Designing an antibody Fv against an NlpC/P60 family protein

Target, from an uncultured Megasphaera sp.: MIGEELIGTPYRRGGRDPRMGLDCYGLVVALYRLRGIRIADIAERLSGGEWQQVNSPAIYDLVLLGATHCGLYIPCGRLLHTTKETGAVLAPLTVYRPMISGYYHYMGGNND

Starting Fv: VH: EVQLVQSGAEVKKPGSSVKVSCKASGYTFTNYLMHWVRQAPGQSLEWIGYINTEYGFSDYNQKFKNRATLTVDNPTNTAYMELSSLRSEDTAFYYCVNINIFSHYWGQGTLVTVSS VL: DIQLTQSPSTLSASVGDRVTITCRASESIDEDIGDALTWFQQKPGKAPKLLMYAADKLASGVPSRFSGSGSGTEFTLTISSLQPDDFATYYCQQLDLTTMSFGQGTKVEVK

Co-folded model of the target and the binder:
């Protein structure tokens, strides 16, 4: 799994630098950068422009939670996300399934 | 495009129930939460609750917990809000709402009038 | 639950005026994306329309004369030069993971 080194990164509101801390958007940007993919900051693009909704998530797809939170899908039903209490953590997605509010696949970049 | 189309206006007597429908299109219905909000004439908005459309799990504002029931019919992409034991103060516009980081869509509203 | 109090309740203004509306939260909204302060506009008989999200981010298609600011417990919506289309009621909203709170509204009406 790419991005294992992000686990344990402290939570930081507006954080975009893994050395200083990340928020949920920053974690997504940071992971995609490790994959060699430069993405626009999600906080600046509410419409989701380059993100296509999908019925089921694949590895590194965006999982939206409630109105305001997000994380990344990791196979075998896991969620990579960050909270103020835990920082970046890999958690069972089943804990969060009642709050899922969409799955999105990134359509930009040439990572294939 | 995302659309939330609600059922038409209703006139009800005190003590009865009302069930408002919200038909969704333009997105995968079972992947999104559906919220319900109301607004009495001349008043602010009140959150009623939400429902997870995939599993049917719902949670409510404490004010409505004993009278509101949120349900879905996934084959028709339709959410429902039922409010029982109606009183005159339940006269309001009722809205279904789809909100996440990417989505901020409101239904057109359904006026429910409760009068004797 | 966070309670939101707007001021003023009603504001009379003329086209071209600078308008400022305030929203005060009972608890700090910690500037987390998970706790967001949202502004929306509503005209009579219409559903609310999103104006601002995350306190200071302008929603798509909203004119640049609208701006938002604030953090913690104090937030403002500013209209730099009021236009005829801007006479409406404005609400602040706090979004949580699964819940919502709303301000009482501020009606902006013609002077």
């Amino acid at each position: 799994m790419i991005g294992e080194e992000l686990i344990g990164t402290p939570y930081r509101r507006g954080g975009r630098d893994p050395r200083m801390g990340l928020d949920c958007y920053g974690l997504v940007v940071a992971l995609y950068r490790l994959r060699g993919i430069r993405i626009a900051d999600i906080a600046e693009r509410l419409s989701g422009g380059e993100w296509q909704q999908v019925n089921s998530p694949a590895i590194y797809d965006l999982v939206l939670l409630g109105a305001t939170h997000c994380g990344l899908y990791i196979p075998c039903g896991r969620l990579l996300h960050t909270t103020k209490e835990t920082g970046a953590v890999l958690a069972p997605l089943t804990v969060y399934r009642p709050m899922i509010s969409g799955y999105y696949h990134y359509m930009g970049g040439n990572n294939d | 495009e995302v659309q939330l189309v609600q059922s038409g206006a209703e006139v009800k007597k005190p003590g009865s129930s009302v069930k408002v429908s919200c038909k969704a299109s333009g997105y995968t219905f079972t992947n999104y939460l559906m919220h319900w909000v109301r607004q009495a004439p001349g008043q602010s908005l009140e959150w009623i609750g939400y429902i997870n459309t995939e599993y049917g799990f719902s949670d409510y504002n404490q004010k409505f917990k004993n009278r509101a029931t949120l349900t879905v019919d996934n084959p028709t992409n339709t959410a429902y809000m039922e409010l029982s034991s109606l009183r005159s103060e339940d006269t309001a516009f009722y809205y279904c709402v789809n909100i996440n980081i990417f989505s901020h869509y409101w239904g057109q509203g359904t006026l429910v009038t409760v009068s004797s | 639950d966070i309670q939101l109090t707007q001021s003023p309740s009603t504001l009379s203004a003329s086209v071209g005026d600078r308008v400022t509306i305030t929203c005060r939260a009972s608890e700090s909204i910690d500037e987390d994306i998970g706790d967001a302060l949202t502004w929306f506009q509503q005209k009579p008989g219409k559903a609310p329309k999103l104006l601002m999200y995350a306190a200071d981010k302008l929603a798509s298609g909203v004119p640049s004369r609208f701006s938002g600011s604030g953090s913690g417990t104090e937030f403002t919506l500013t209209i730099s030069s009021l236009q005829p289309d801007d006479f409406a009621t404005y609400y602040c909203q706090q979004l949580d993971l699964t819940t919502m709170s709303f301000g009482q509204g501020t009606k902006v009406e013609v002077k």

Binder residues carry H: (heavy chain) or L: (light chain) and are numbered sequentially along each chain; target residues have no prefix. Nothing was assayed, so all structures and effects on binding are model predictions.

The site centred on a largely hydrophobic patch including Y25, I42, W51, L62, L64 and Y104, which met CDR-H3. CDR-H1 lay against Q53 to N55 and S101 to Y104, and CDR-H2 against R97 and P98. The light chain reached A67, T68 and the charged R13, E44 and K84. Each mutant was compared with its parent, the best design up to then.

For mutant 1, H:N100->D with L:D30->Q and L:Y53->F, predicted affinity fell sharply. In the parent, H:N100 packed on L64 and hydrogen-bonded to the S101 backbone, L:D30 formed a salt bridge with K84, and L:Y53 rested on L46. The mutant had no reliable pose. Aspartate lacks the amide donor of asparagine and may have been poorly tolerated beside L64, though losing the salt bridge could also have mattered.

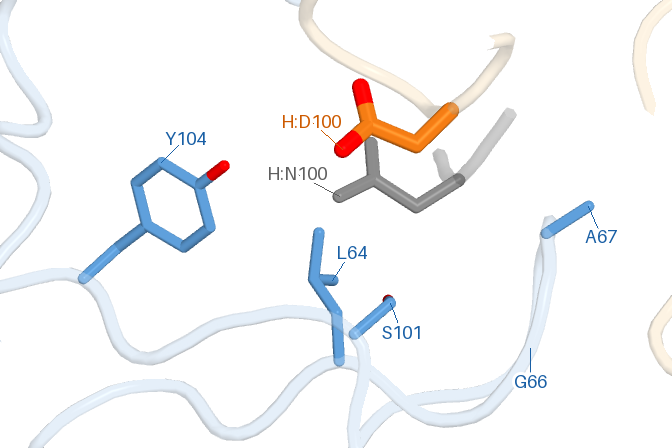
H:N100->D near L64, S101 and Y104, with the old side chain gray, the new one orange and target residues blue. The close-ups each come from a single predicted structure, whose polar contacts are dashed; the text follows the consensus of the predictions, so the two can differ.

Mutant 2, H:L33->G with H:N100->A, was predicted to be a much worse binder. It could not be placed with confidence. Both mutations cut back a contacting side chain: glycine leaves nothing to pack on M99 as H:L33 had, and alanine offers no side-chain hydrogen bond to S101.

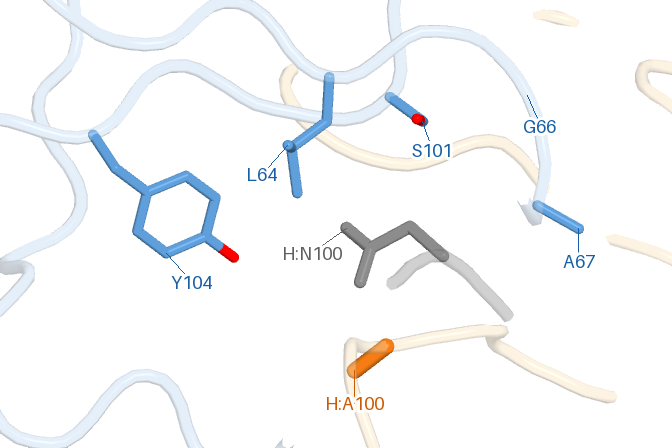
H:N100->A, laid onto the parent's pose, near L64, S101 and Y104.

Mutant 3, carrying H:Y55->D, H:N100->D and L:I33->H, was expected to bind far less avidly than the parent. Its pose was again uncertain. H:Y55 had stacked against R97 and hydrogen-bonded to it, while L:I33 only grazed the target. Aspartate might have paired with R97, but any such benefit did not rescue this combination, which shared H:N100->D with mutant 1.

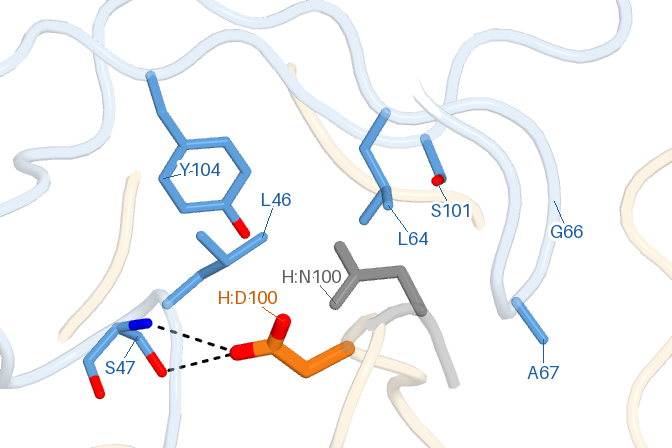
H:N100->D among L46, L64, S101 and Y104.

For mutant 4, H:F102->Q with L:I33->A, predicted affinity dropped steeply. H:F102 had been nestled among I42, L46, S47, G48, W51, L62, L64 and Y104. No dependable pose emerged, but a polar amide in this greasy pocket seemed a likelier cause than shortening the peripheral L:I33.

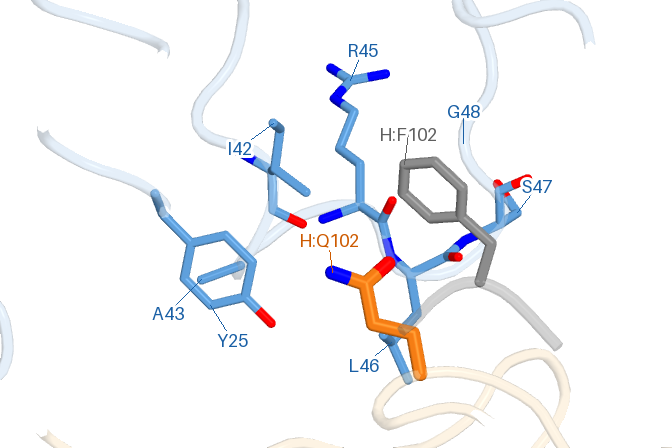
H:F102->Q, laid onto the parent's pose, near Y25, I42 and L46.

Mutant 5 combined H:F57->W, H:N100->M and L:Y53->F and was modelled as a much worse binder. No convincing complex formed. Methionine could in principle pack on L64 but cannot replace the amide's hydrogen bond to S101. The other mutations enlarged a ring that skimmed P98 and removed a hydroxyl beside L46, and their effects could not be separated.

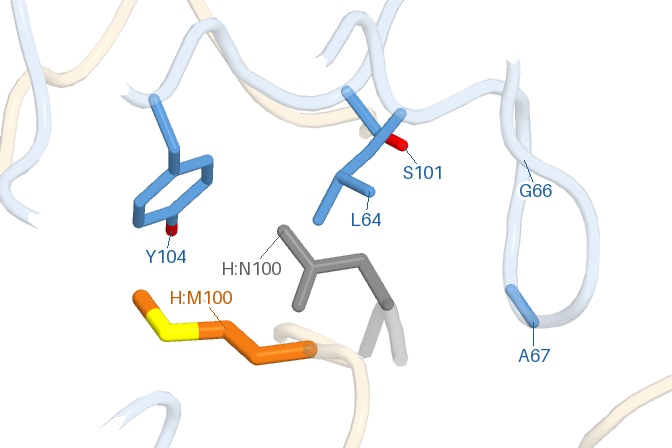
H:N100->M, laid onto the parent's pose, near L64, S101 and Y104.

Mutant 6, H:F57->W with L:D30->Q, was expected to bind much more weakly than the parent. Its placement was unreliable even with CDR-H3 intact, so these mutations may also have contributed to mutants 1 and 5. The larger indole may have fitted poorly beside P98, and neutral glutamine could not keep the salt bridge to K84.

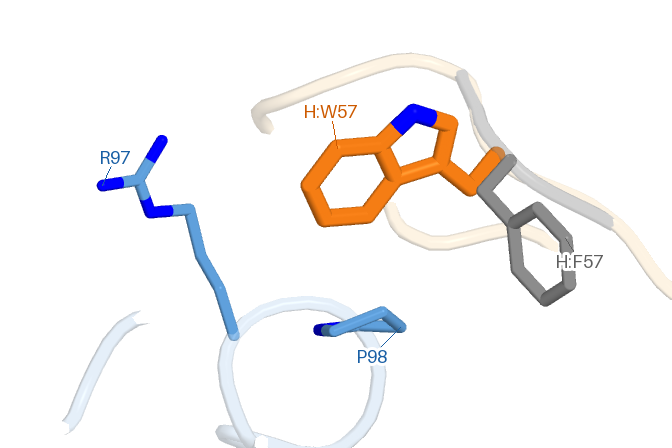
H:F57->W beside R97 and P98.

For mutant 7, H:E54->L with L:I33->P, computed affinity fell a long way. The model found no trustworthy pose. Leucine removed the charge that had paired with R97. L:I33 only brushed Y11, R13 and T68, but proline could have distorted CDR-L1. The starting design therefore remained the parent.

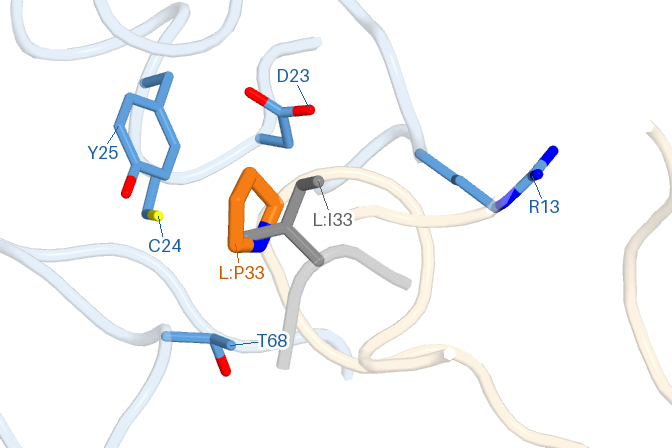
L:I33->P near R13, Y25 and T68.

Mutant 8, with H:T28->L, H:F57->Y and L:D35->F, was predicted to be a better binder. Leucine kept the backbone hydrogen bond to Q53 and traded threonine's bond to N55 for packing along Q53, V54 and N55. H:Y57 settled against P98, a common pairing of aromatic ring and proline, while L:F35 stayed marginal to T68. Elsewhere, H:N52 gained a bond to the I100 backbone, and H:Y32 lost its bond to Q53 and its packing on S101 and Y104. Broader packing plausibly outweighed the losses, and all three mutations were carried forward.

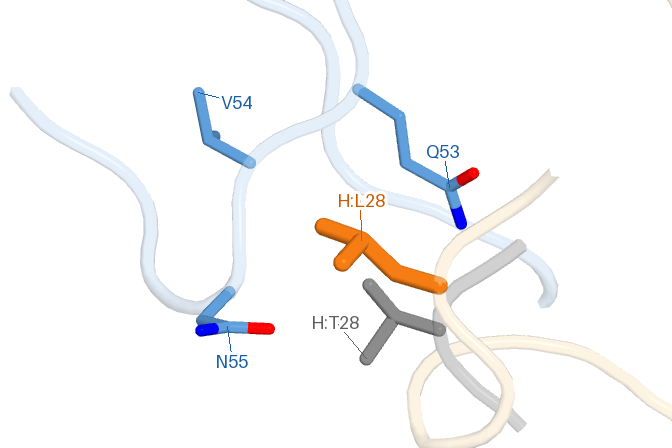
H:T28->L beside Q53, V54 and N55.

Mutant 9, H:Y32->F with L:Y53->M, was expected to bind more avidly than its parent. H:Y32 had by now only skimmed I100 and S101, whereas phenylalanine packed along I100 to Y103 and made a backbone-to-backbone hydrogen bond with S101. Shedding the hydroxyl may have let the loop sit closer. L:M53 kept the packing on L46 without tyrosine's bond to that backbone. L:K57 also came to rest on L46, although H:L28 lost its packing. This mutant became the parent.

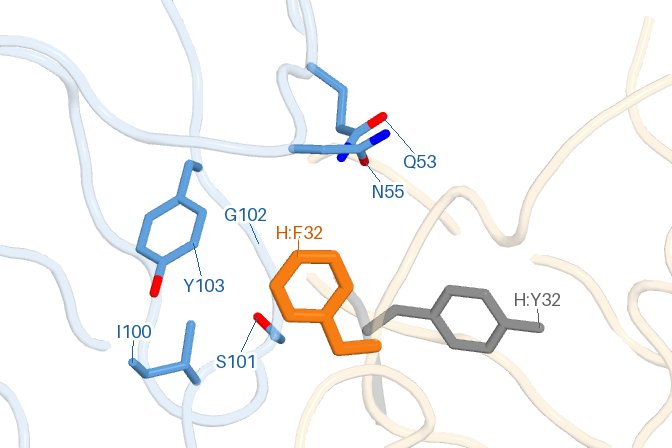
H:Y32->F beside I100, S101, G102 and Y103.

For mutant 10, carrying H:N31->V, H:F32->S and L:A36->S, predicted affinity rose. H:N31 had hardly reached S101; valine packed on N55 and Y103 and bonded to Q53 through its backbone. Serine gave up the contacts of H:F32, but H:L28 regained its hold on Q53 and V54. L:S36, like alanine, only grazed T68. The gain seemed to come from CDR-H1 reseating as a whole, and the three mutations were kept.

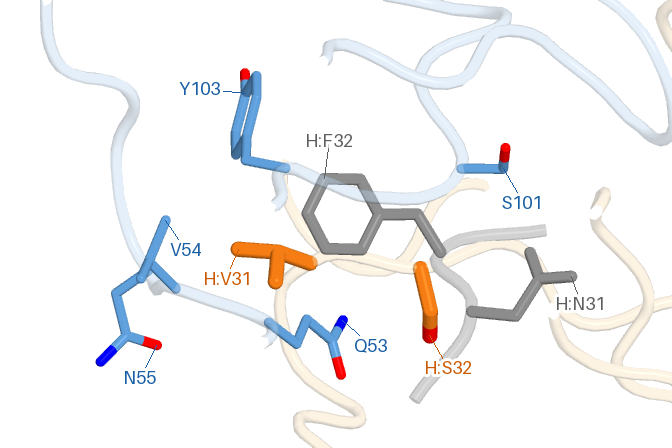
H:N31->V and H:F32->S near Q53, N55 and Y103, with the parent laid onto the new pose.

Mutant 11, H:T30->R with H:S32->Y, was modelled as a worse binder. Both residues had been marginal and both gained contacts: H:R30 bonded to Q53 through its backbone, and H:Y32 packed along I100 to Y103 and bonded to the N55 backbone. However, H:L28 lost its grip on Q53 and V54. As in mutant 9, a ring packed at H:32 appeared to compete with H:L28, and this time the trade did not pay.

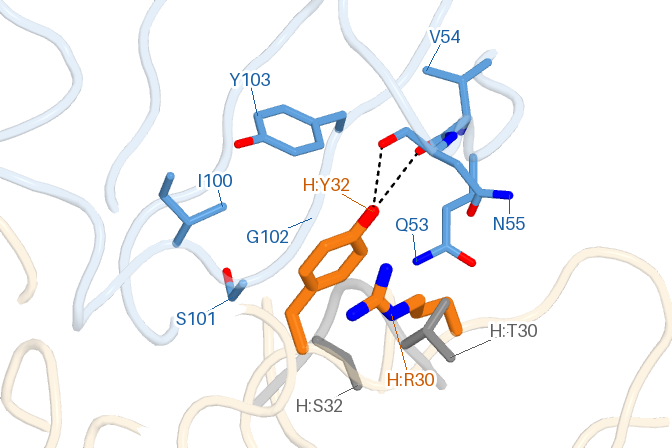
H:S32->Y and H:T30->R near Q53, N55, S101 and Y103.

Mutant 12, with H:L28->K, H:Y55->F and L:D30->N, was expected to bind about as avidly as the parent. Lysine kept the backbone bond and packed on Q53 and N55, presumably through its aliphatic stem, though not on V54. H:F55 lay on R97 as tyrosine had. L:N30 lost the salt bridge that aspartate now made with R13, and L:G34 lost its bond to T68, while L:E31 gained packing on R13. These edge contacts seemed exchangeable, and the parent was retained.

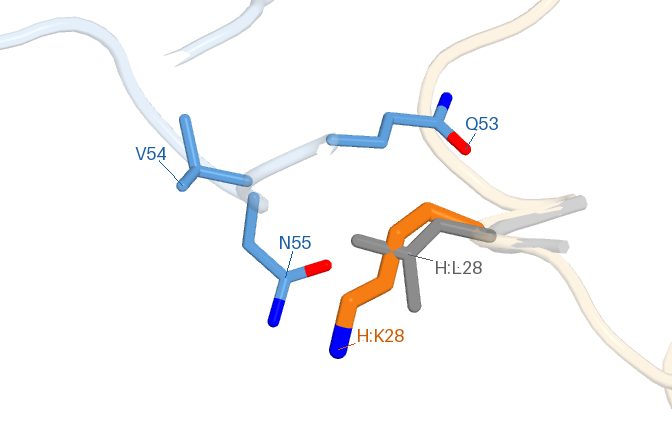
H:L28->K beside Q53, V54 and N55.

For mutant 13, H:S32->G with H:F102->P, predicted affinity fell. Glycine, like serine, had little contact with the target. Proline abandoned the hydrophobic pocket and packed only on E44, and neighbouring H:N100 lost both L64 and its bond to S101. Disruption of CDR-H3 probably outweighed new contacts elsewhere, such as H:I101 on A43.

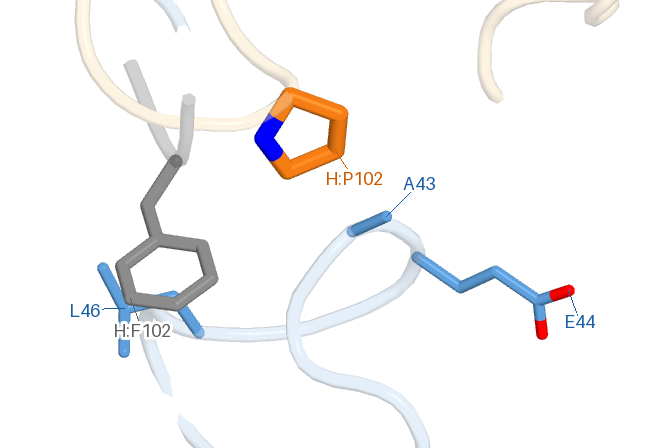
H:F102->P near A43, E44 and L46, with the parent laid onto the new pose.

Mutant 14, carrying H:L28->N, H:V31->F and H:F102->L, was predicted to be a much worse binder. H:N28 swapped packing on V54 and N55 for a hydrogen bond to N55, and H:F31 lost valine's contact with Y103. H:L102 still met G48, W51, L64 and Y104 but no longer I42, S47 or L62, suggesting that it underfilled the pocket. That alone did not explain a larger drop than with proline, so the CDR-H1 mutations may have added to it.

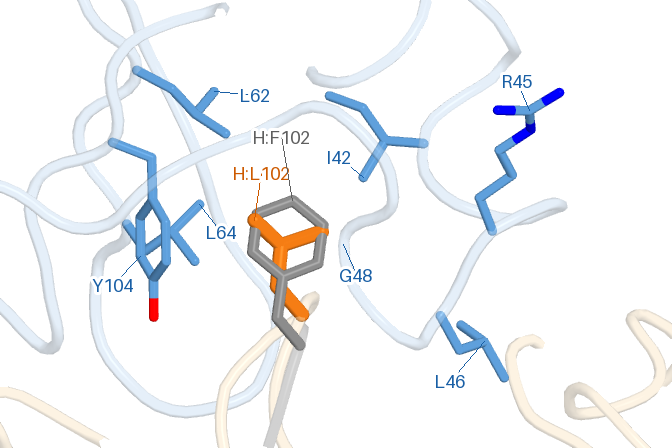
H:F102->L among I42, L62, L64 and Y104.

Mutant 15, with H:Y50->R, H:Y55->P and L:S36->N, was expected to bind less avidly than the parent. Arginine kept the hydrogen bond to the P98 backbone but not tyrosine's packing, and proline scarcely reached R97. H:N52 also lost its bond to I100, and H:E54 its bond to Y103. L:N36 gained packing on T68, apparently too little to offset removing two rings from CDR-H2.

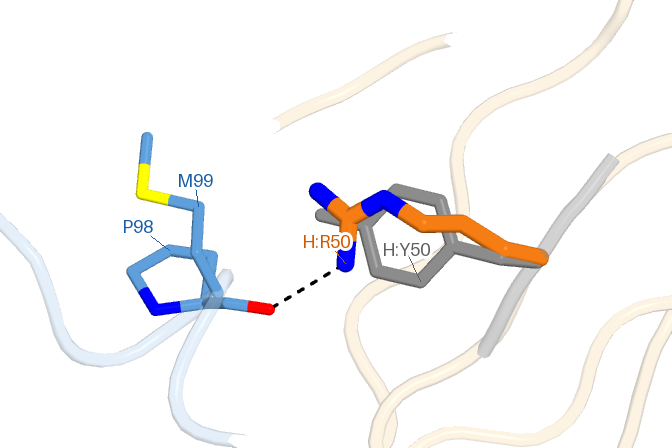
H:Y50->R beside P98 and M99.

For mutant 16, H:N100->I with H:F102->K, computed affinity declined. Isoleucine lost the hydrogen bonds to S101 and Y104 and only brushed L64. Lysine left the pocket for a salt bridge with E44, which L:K57 lost in turn. In effect, one ion pair replaced another while the central packing disappeared, a likely reason for the decline.

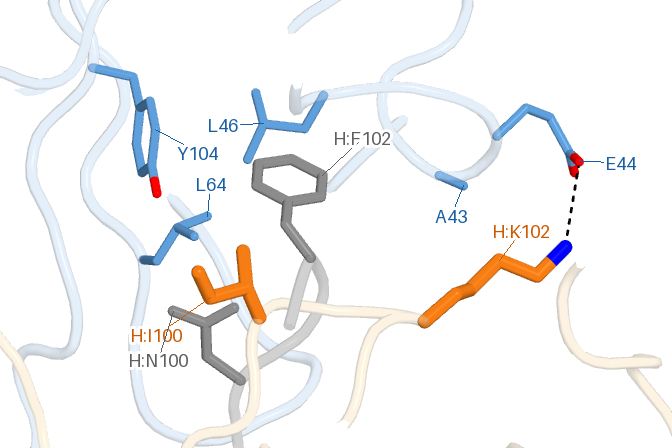
H:F102->K and H:N100->I near E44, L64 and Y104, with the parent laid onto the new pose.

Mutant 17, with H:V31->N, H:I99->V and L:F35->D, showed essentially no change in predicted binding. Asparagine packed on N55 and Y103 as valine had, and exchanged the bond to Q53 for bonds to the N55 and G102 backbones. H:V99 still met A67, and L:D35 remained peripheral. Two of these mutations were reversions, hinting that H:V31 and L:F35 had not been essential to the earlier gains. The parent stayed.

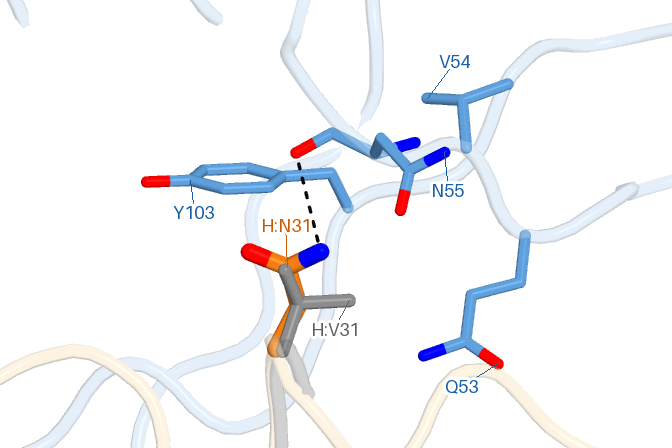
H:V31->N beside Q53, N55 and Y103.

Mutant 18, carrying H:N52->L, H:Y57->A and L:E31->P, was expected to bind far less avidly than the parent. H:N52 had bonded to the R97 and I100 backbones and packed on P98; leucine made no such bonds and shifted to M99 and S101. Alanine nearly lost touch with P98, and proline removed the salt bridge from L:E31 to K84. H:L33 also slid from M99 and I100 to G66 and A67, suggesting that the heavy chain had lost its register.

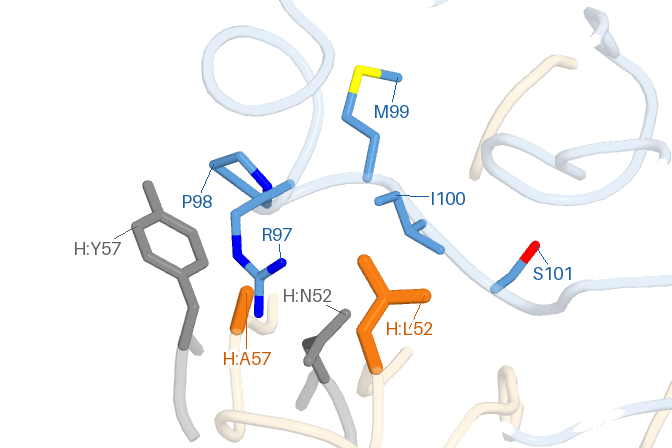
H:N52->L and H:Y57->A along R97, P98, M99, I100 and S101.

The best design overall was mutant 10, with a confidently modelled interface and predicted binding far better than at the start. It carried H:T28->L, H:N31->V, H:Y32->S, H:F57->Y, L:D35->F, L:A36->S and L:Y53->M.

Final Fv: VH: EVQLVQSGAEVKKPGSSVKVSCKASGYLFTVSLMHWVRQAPGQSLEWIGYINTEYGYSDYNQKFKNRATLTVDNPTNTAYMELSSLRSEDTAFYYCVNINIFSHYWGQGTLVTVSS VL: DIQLTQSPSTLSASVGDRVTITCRASESIDEDIGFSLTWFQQKPGKAPKLLMMAADKLASGVPSRFSGSGSGTEFTLTISSLQPDDFATYYCQQLDLTTMSFGQGTKVEVK

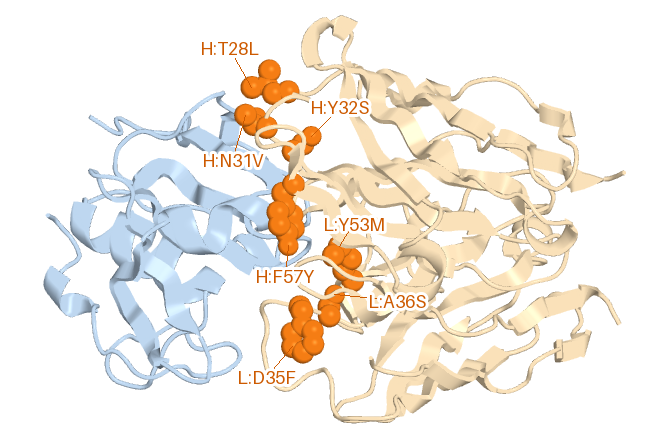
The final complex, with the target pale blue, the binder pale orange and side chains that differ from the start as orange spheres.

The predictions favored an intact CDR-H3 core: phenylalanine at H:102 filling the pocket around I42, W51, L62, L64 and Y104, isoleucine at H:101 against Y25 and C70, and asparagine at H:100 bonding to S101 and Y104. Every mutant altering H:100 or H:102 fared worse, although none did so in isolation. Along R97 to I100, the preferred arrangement was an amide at H:52 for the target's backbone, leucine at H:33, and aromatic rings at H:50, H:55 and H:57, with tyrosine rather than tryptophan or alanine at H:57.

CDR-H1 was more adaptable. It did best with a long side chain at H:28 lying along Q53 to N55, valine or asparagine at H:31, and serine at H:32. On the light chain, the predictions favored methionine at L:53 against L46 and charges complementing R13, K84 and E44, although the one at L:30 proved dispensable in the later parent. They argued against proline in the contacting loops, smaller or polar residues at H:102, and added bulk that gained contacts by displacing a neighbour.